# Side-chain changes in a minibinder against an IrrE N-terminal-like protein

The target is an IrrE N-terminal-like domain-containing protein from Actinomycetes.

Target sequence: MRAKKAKTPGTTKTSSAKRFTHGHPYASTMWHPWRALREASEIELIWAENLPDGVLGATNGKQIWLSSKQFQTERRCTLTHELVHIELGHDGCQPVAVEKQVCVEAARRLITIDQLRTWLPWALSMEELAECLWVDEDTLKARLENLTAEELQELSTVLSD

Starting binder: NNSPYEADNADEAAEILLGVVSEGGSEEEIQEAAEFFLANIAEEFELTEEEYKIVAEAVYRILAQYANGKITEDQLVDMLYELLTQVEAMAQ

A model of the two together, with the target as the first chain:
């Protein structure tokens, strides 16, 4: 394999990234699916125009096919779903019960309890809540139907008002 | 060309731009970090002049949406990394 030309010695490994005034590397406790994909350099994303009708994403454990025929919010949810499959070691089709577990885990990643505390008191409908949380309605439903006892207690503090 | 930033690749440059934004950088600081990010994208993916214009317009549009309060910081993060992934696919 022919390697690309190496960087000059003056630019490689000097890693002056430590010398910032306002340019500190991004620090966040929030999980972001596209950032997570970029960090997982072993995973290849393939934009697909020819997936079967109704199929938004697929994975073989190393590659993710993501339909180009879905909106940004849907892409975000679909990518997370496929990333969860890979993390669980799935490399092909899974039973319906397993697919449901993946949906719930994806929903937990996309929707934190703090985000629910922020938006749940104000949202007028499931549709509005999903928009505020930047997820599709199926993801929101999966999250709300699978709250832990601890999470229910945390939410009761904002809903009892 | 003598940016105060250094990065080994476009993903590191994206982290720098997002760091400047999240820490409340001035318009001038954000503009400088954005130019740095675009330079890294152009170099890493060997963009043509036409491809560079398209990518630059997309980056500045996303940043403007954030500055105008139309998208959140979390949306900015995902939109920039999604864009980078789309640019990588375009260059293959």
């Amino acid at each position: 394999m022919r390697a690309k030309k190496a960087k000059t010695p003056g630019t490689t490994k000097t890693s002056s990234a430590k010398r910032f005034t306002h340019g500190h590397p991004y620090a966040s406790t929030m999980w972001h699916p596209w950032r997570a994909l970029r960090e997982a350099s072993e995973i290849e994303l393939i934009w697909a125009e020819n997936l079967p009708d109704g199929v938004l994403g697929a994975t073989n454990g190393k590659q993710i096919w993501l339909s180009s025929k879905q909106f940004q919010t849907e892409r975000r949810c679909t990518l997370t779903h496929e990333l969860v499959h890979i993390e669980l070691g799935h490399d092909g089709c899974q039973p319906v019960a397993v697919e449901k577990q993946v949906c719930v885990e994806a929903a937990r990643r996309l929707i934190t309890i703090d985000q629910l505390r922020t938006w749940l008191p104000w949202a007028l409908s499931m549709e509005e809540l999903a928009e505020c949380l930047w997820v599709d309605e199926d993801t929101l439903k999966a999250r709300l139907e699978n709250l832990t006892a601890e999470e229910l207690q945390e939410l009761s503090t904002v809903l009892s008002d | 060309n003598n940016s105060p930033y250094e990065a080994d690749n476009a993903d590191e440059a994206a982290e720098i731009l997002l760091g400047v934004v999240s820490e409340g950088g001035s318009e001038e600081e954000i503009q400088e970090a954005a130019e740095f990010f675009l330079a890294n994208i152009a170099e890493e993916f060997e963009l043509t002049e036409e491809e560079y214009k398209i990518v630059a317009e997309a980056v500045y549009r996303i940043l403007a949406q954030y500055a105008n309060g139309k998208i959140t910081e979390d949306q900015l993060v995902d939109m920039l990394y999604e864009l980078l992934t789309q640019v990588e696919a375009m260059a293959q």

All structures here are models, and the binding outcomes were predicted from them rather than measured.

## 1. V77W/E82M

Both changes fell in the binder's fourth helix. V77 lay against target Y26, H32 and R35, while E82 touched target W34 and W47 and formed a salt bridge with R75.

The variant ranked far lower than the starting design, which remained the baseline. The binder docked differently, with W77 against target H32, W34, R35 and R38, and M82 over at W134. The indole may have been too large for the valine's place, and methionine cannot form a salt bridge, but the two effects could not be separated.

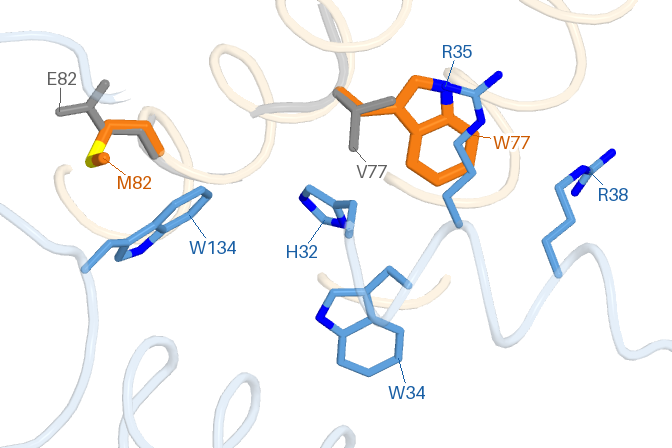
V77W/E82M near target H32, W34, R35, R38 and W134, with the old binder laid onto the new pose (old side chains gray, new ones orange, target residues blue). The close-ups each come from a single predicted structure, whose polar contacts are dashed; the discussion ignores those that don't recur across predictions.

## 2. M79T/E82W

In the same helix, M79 rested on target Q72, and E82 paired with target R75 beside W34 and W47.

This pair also ranked far below the baseline, and the binder found no reliable placement. Both variants lacking E82 had fared badly, which suggested that its charge mattered, although each carried a second change.

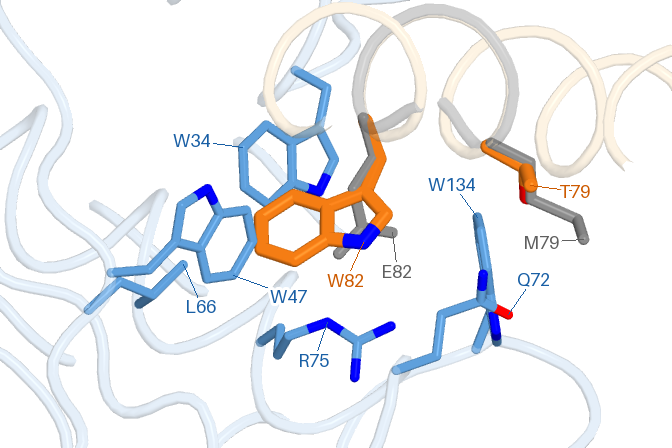
M79T/E82W laid onto the earlier pose, near target W34, W47, Q72 and R75.

## 3. D78H

Binder D78, midway along helix 4, sat against target H32, P33, W34 and W134. It hydrogen-bonded to the W34 backbone and formed a salt bridge with R76.

Histidine here ranked much lower and left the docking uncertain. A bulkier, mostly neutral ring probably could not stand in for a carboxylate next to the target's arginine.

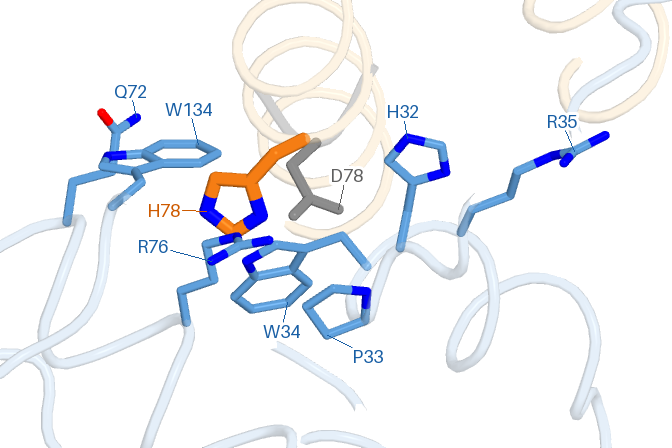
D78H laid onto the earlier pose, near target H32, P33, W34, R76 and W134.

## 4. D74Y/A89L

D74, early in binder helix 4, touched target M30 and H32 and hydrogen-bonded to the histidine. At the helix's far end, A89 only grazed target W47.

The ranking was essentially unchanged, and neither change was kept. Y74 still touched M30 and H32, reached target W134 and hydrogen-bonded to R76, while L89 settled against W47. However, the binder shifted, separating its V77, M79 and T85 from target R35, Q72 and L45, respectively. Gains and losses may have cancelled.

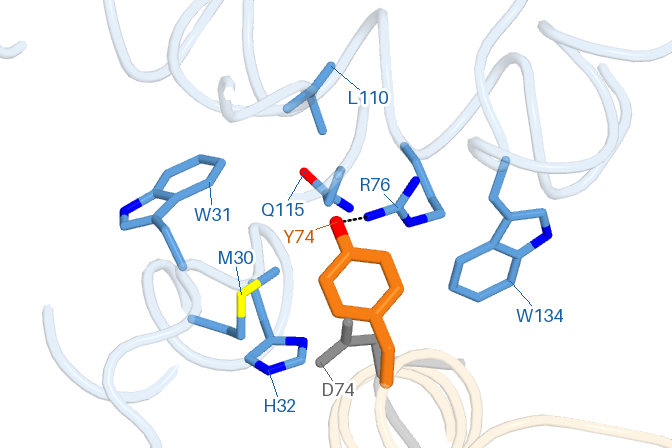
D74Y near target M30, H32, R76 and W134.

## 5. A7N/Y81E

A7, in the binder's N-terminal loop, had no lasting contact with the target. Y81, in helix 4, lay against target W34, R35 and R38.

The variant ranked far lower, with no dependable model of the complex. Losing Y81 was the likelier cause, though it was not tested alone. An aromatic ring can pack against both tryptophan and the flat faces of arginines, whereas glutamate offers a complementary charge but much less surface.

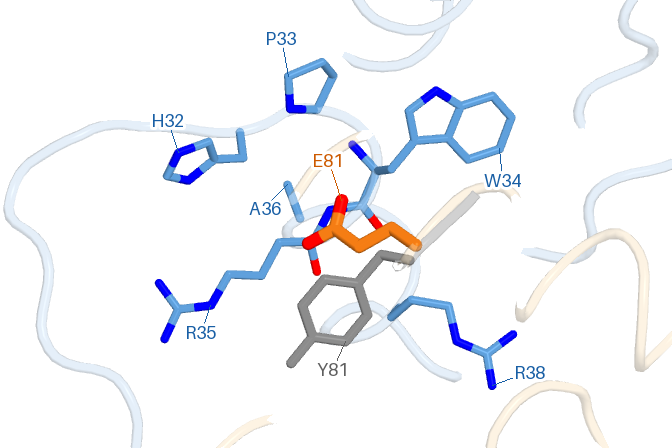
Y81E laid onto the earlier pose, near target W34, R35 and R38.

## 6. N40T

N40 sat in binder helix 2 and made no persistent contact with the target.

This variant ranked higher and became the baseline. T40 made no persistent contact either. The pose moved, and binder E23 lost its hydrogen bond to target H24, so the contacts did not explain the gain.

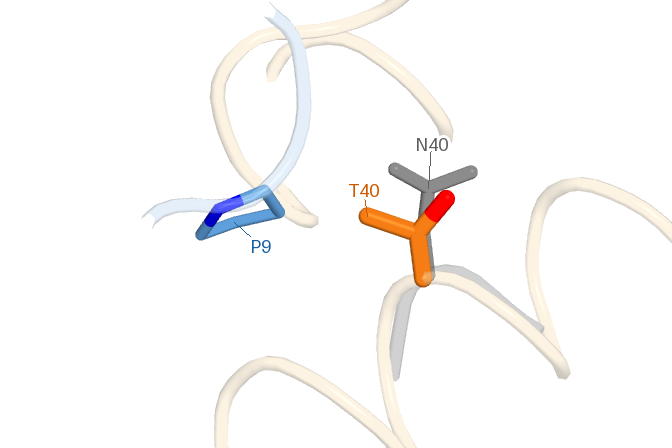
N40T with target P9.

## 7. K70E/T85V

K70 lay in the binder loop before helix 4, without a regular partner on the target. T85, within that helix, touched target W34 and L45.

Together the changes ranked above the baseline, and both were carried forward. E70 remained out of contact, while V85 packed against target W34, R38 and W47. Valine has threonine's shape with a methyl in place of the hydroxyl, which plausibly suited a site lined by tryptophans. The charge reversal at position 70 could also have helped near this arginine-rich surface, so neither change could take sole credit.

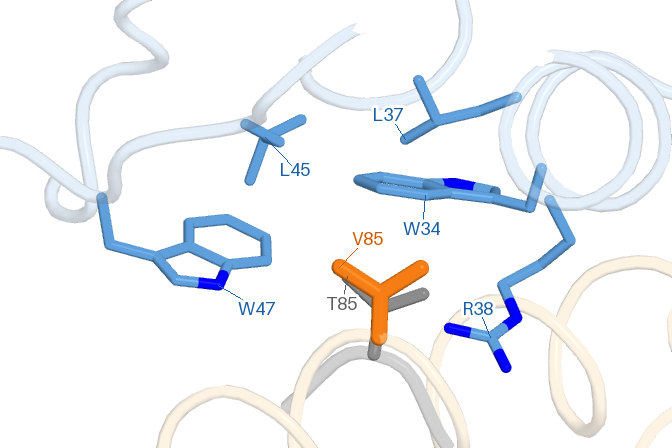
T85V among target W34, L37, R38, L45 and W47.

## 8. I30V/D78E

I30, in binder helix 2, did not engage the target. D78 still held its salt bridge to target R76 and its hydrogen bond to the W34 backbone, beside H32, P33 and W134.

The variant ranked level with the baseline and was not adopted. E78 kept the packing and the salt bridge but lost the hydrogen bond, and V30 stayed clear of the target. Elsewhere, binder P4 and E23 came against target H22 and H24, respectively. The site apparently accepted a longer side chain carrying the same charge.

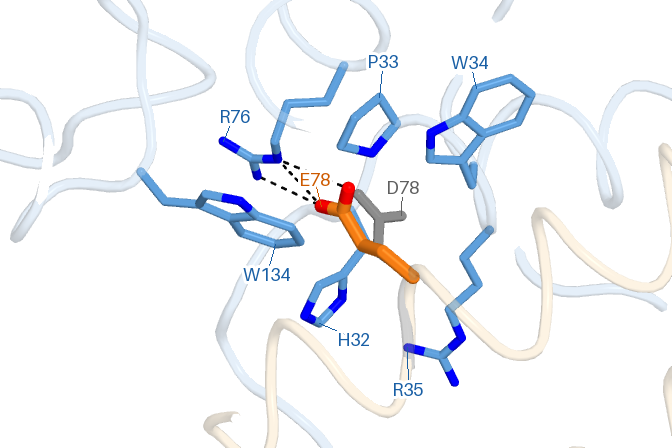
D78E near target H32, P33, W34, R76 and W134.

## 9. I30V

Here binder I30, away from the interface, was shortened by one carbon on its own.

The ranking hardly moved, and isoleucine stayed. V30 again had no target partner. This implied that D78E had also been roughly neutral in the previous variant.

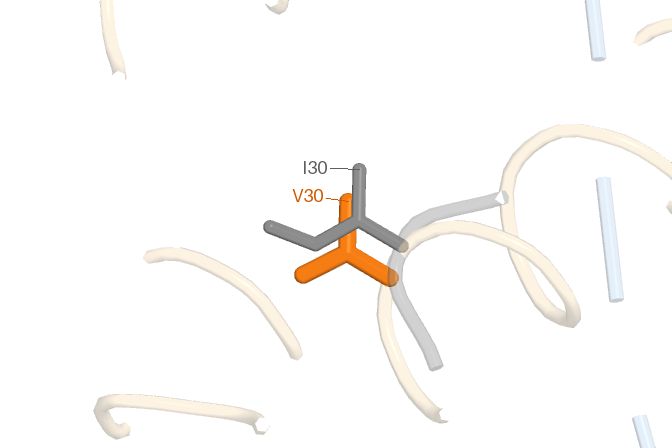
I30V, with no target residue close enough to be drawn.

## 10. A64E/D78E

A64, in binder helix 3, had no stable target contact. D78 was bonded to target R76 and the W34 backbone, as before.

This combination ranked higher and became the new baseline. E78 again kept the salt bridge and packing without the backbone hydrogen bond, and binder D74 lost touch with target M30. E64 did not engage the target. The earlier neutrality of D78E hinted at a role for A64E, perhaps through long-range electrostatics, but that change was never isolated and the contacts offered no explanation.

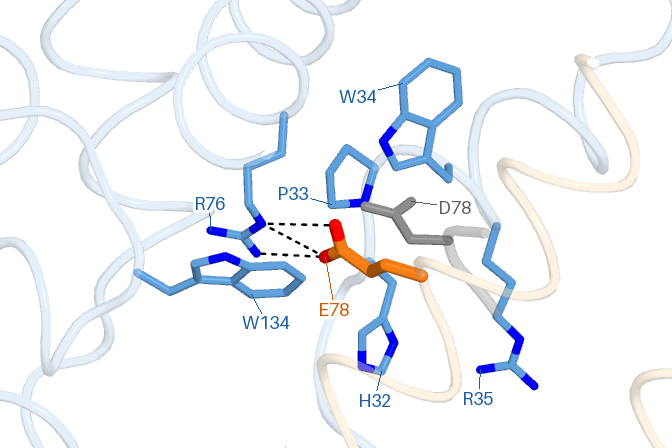
D78E near target H32, P33, W34, R76 and W134.

## 11. G19S/E73D

G19, in binder helix 1, brushed the target loop at H24, P25 and Y26. E73, at the start of helix 4, packed against target Y26 and hydrogen-bonded to it.

The pair ranked about the same, leaving the baseline in place. S19 had no consistent contact, and the shorter D73 hardly reached Y26. As the pose shifted, binder E15 lost its backbone-to-backbone hydrogen bond with Y26, while binder D74 regained target M30 and E78 bonded to the target's W34 backbone. The E73 hydrogen bond therefore seemed dispensable, or at least replaceable.

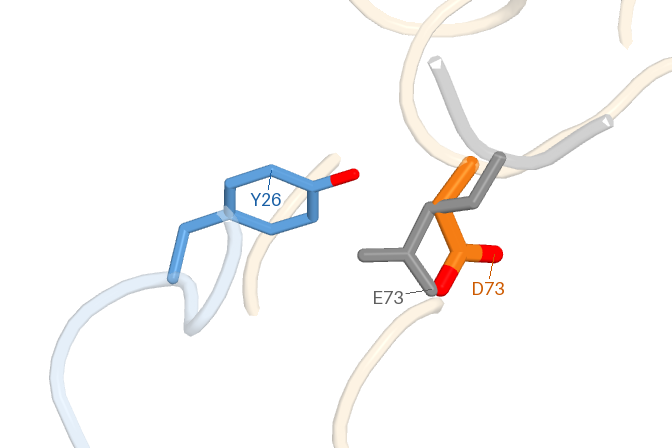
E73D beside target Y26.

## 12. G19E

This change put a long, acidic side chain where binder G19 skimmed target H24, P25 and Y26.

It ranked neither higher nor lower to any clear degree and was not kept. E19 lay against H24, and the binder moved. Its E15 traded the backbone-to-backbone bond for another hydrogen bond to the target's Y26 backbone. Binder D74 and V77 picked up target M30 and R35, while V85 left target L45. The interface seemed to have rearranged without net benefit.

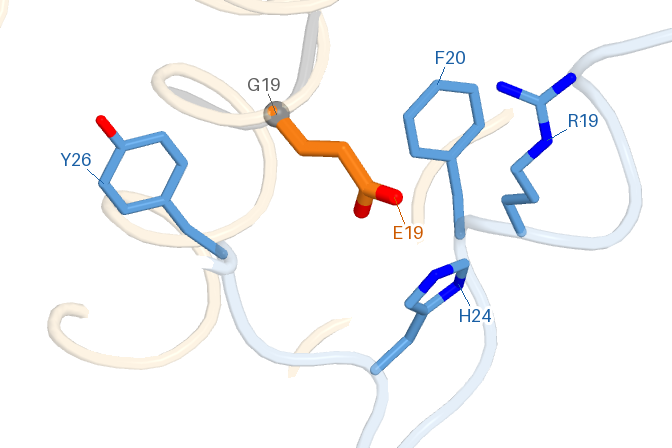
G19E near target R19, F20, H24 and Y26, with the old binder laid onto the new pose.

## 13. G19S

Serine alone now replaced binder G19, at the edge of the target's H24–Y26 stretch.

Again the variant ranked alongside the baseline, so glycine remained. S19 only grazed target H22, H24, P25 and Y26. Binder E15 made the same hydrogen-bond exchange, and D74 regained target M30. There appeared to be room for a side chain here, but little for it to grip.

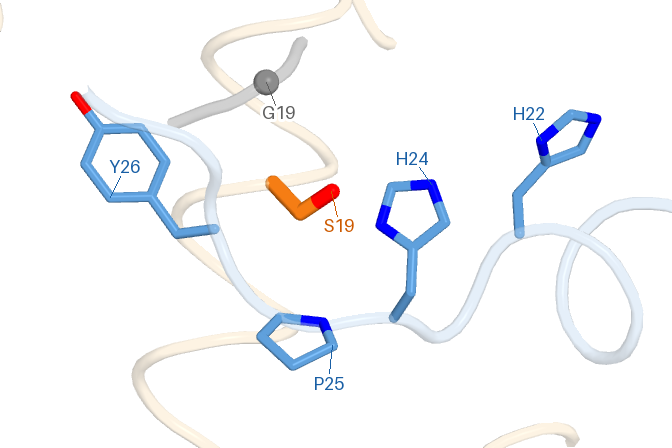
G19S near target H22, H24, P25 and Y26.

## 14. E43Q

E43, in binder helix 2, made a backbone hydrogen bond to K5 near the target's N-terminus.

Removing its charge left the ranking about where it was, and the change was dropped. Q43 made no lasting target contact, suggesting that this peripheral link contributed little.

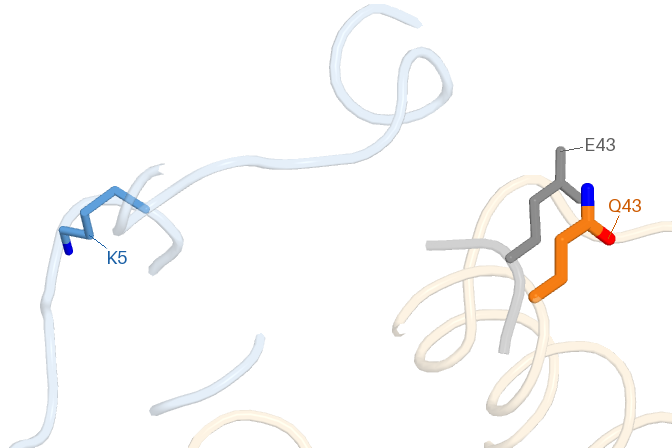
E43Q beside target K5.

## 15. E78Q

Binder E78 lay against target H32, P33, W34 and W134 and formed the salt bridge with R76. Glutamine has nearly the same shape but no charge.

The variant ranked far lower and was discarded. Q78 kept all four packing partners and lost the salt bridge. Together with D78H, this was strong evidence that predicted binding depended on a negative charge here.

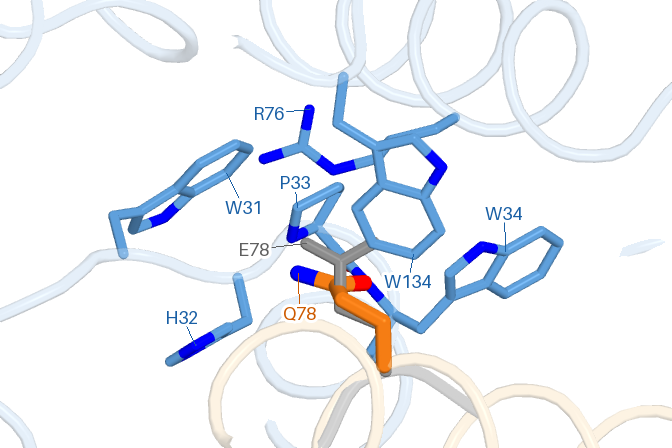
E78Q near target H32, P33, W34, R76 and W134.

## 16. E29F/E88M

E29, in binder helix 2, made only glancing contact with target H22. E88, late in helix 4, lay against target K4 and formed salt bridges with both K4 and R38.

These hydrophobic replacements ranked well below the baseline, a large drop. The pose shifted and binder D74 regained target M30, but F29 found no partner and M88 scarcely reached R38. The lost salt bridges were the most plausible cause, although an unpartnered phenylalanine may have added to the cost.

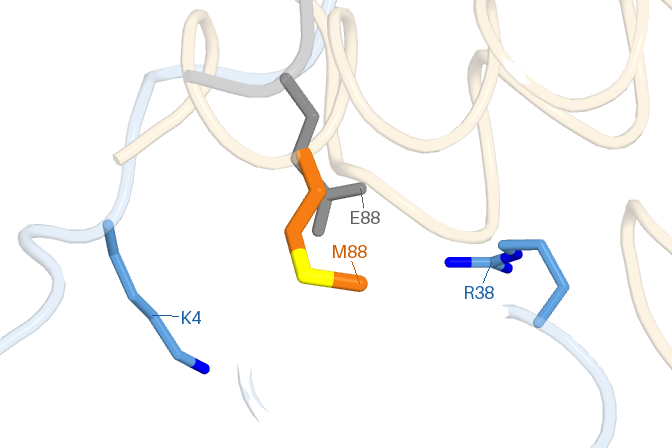
E88M near target K4 and R38.

## 17. G19Q/E78D

Binder G19 lightly touched target H24, P25 and Y26, while E78 paired with target R76 and packed against H32, P33, W34 and W134.

The variant ranked on a par with the baseline and did not replace it. Q19 rested on H24 and hydrogen-bonded to its backbone. D78 lost H32 but kept the salt bridge and restored the bond to the W34 backbone. In the shifted pose, binder E15 again exchanged its bond to target Y26, and binder D74 and V77 reached target M30 and R35. Either acid seemed to serve at position 78.

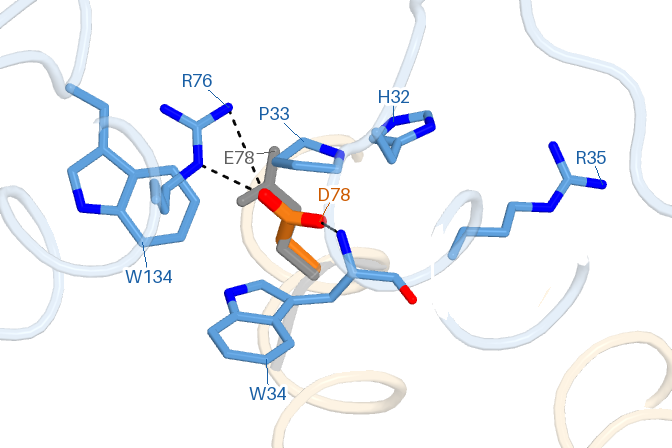
E78D near target H32, P33, W34, R76 and W134.

## The final design and what the target wants

The best design was variant 10, carrying N40T/A64E/K70E/D78E/T85V. It ranked far higher than the starting binder, and its interface was modelled with confidence.

Final binder: NNSPYEADNADEAAEILLGVVSEGGSEEEIQEAAEFFLATIAEEFELTEEEYKIVAEAVYRILEQYANGEITEDQLVEMLYELLVQVEAMAQ

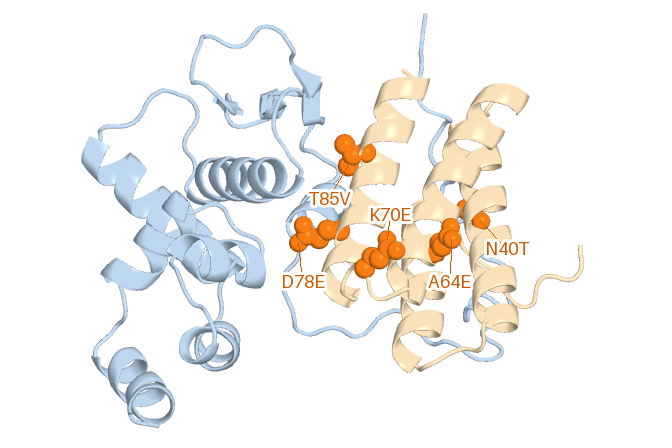
The final complex, with the target pale blue, the binder pale orange and the side chains that differ from the start as orange spheres.

The predictions favored a fourth helix that packed around target W34 and set acids against the surrounding arginines. The clearest requirement was aspartate or glutamate at binder position 78, facing target R76. They also favored keeping binder E82 against target R75, E88 against target K4 and R38, and the aromatic Y81 against target W34, R35 and R38, though these were only tested in paired changes. Compact hydrophobic side chains appeared to suit binder position 77, beside target Y26 and H32, and position 85, beside target W34, L45 and W47.

Helix 1 supplied further modelled contacts that were never varied: binder D11 and E15 paired with target R38 and R35, I16 lay on target F20, and L18 and S22 on target Y26. Binder positions 19, 30, 43, 73, 74 and 89 tolerated the changes tried, without gain. T40, E64 and E70 came with improvements but made no steady contact, so their roles remained unexplained.

Above all, the predictions argued against removing the charge at position 78. With less certainty, they also disfavored hydrophobic replacements for E82 or E88, tryptophan at position 77, and giving up the ring of Y81 for an acid.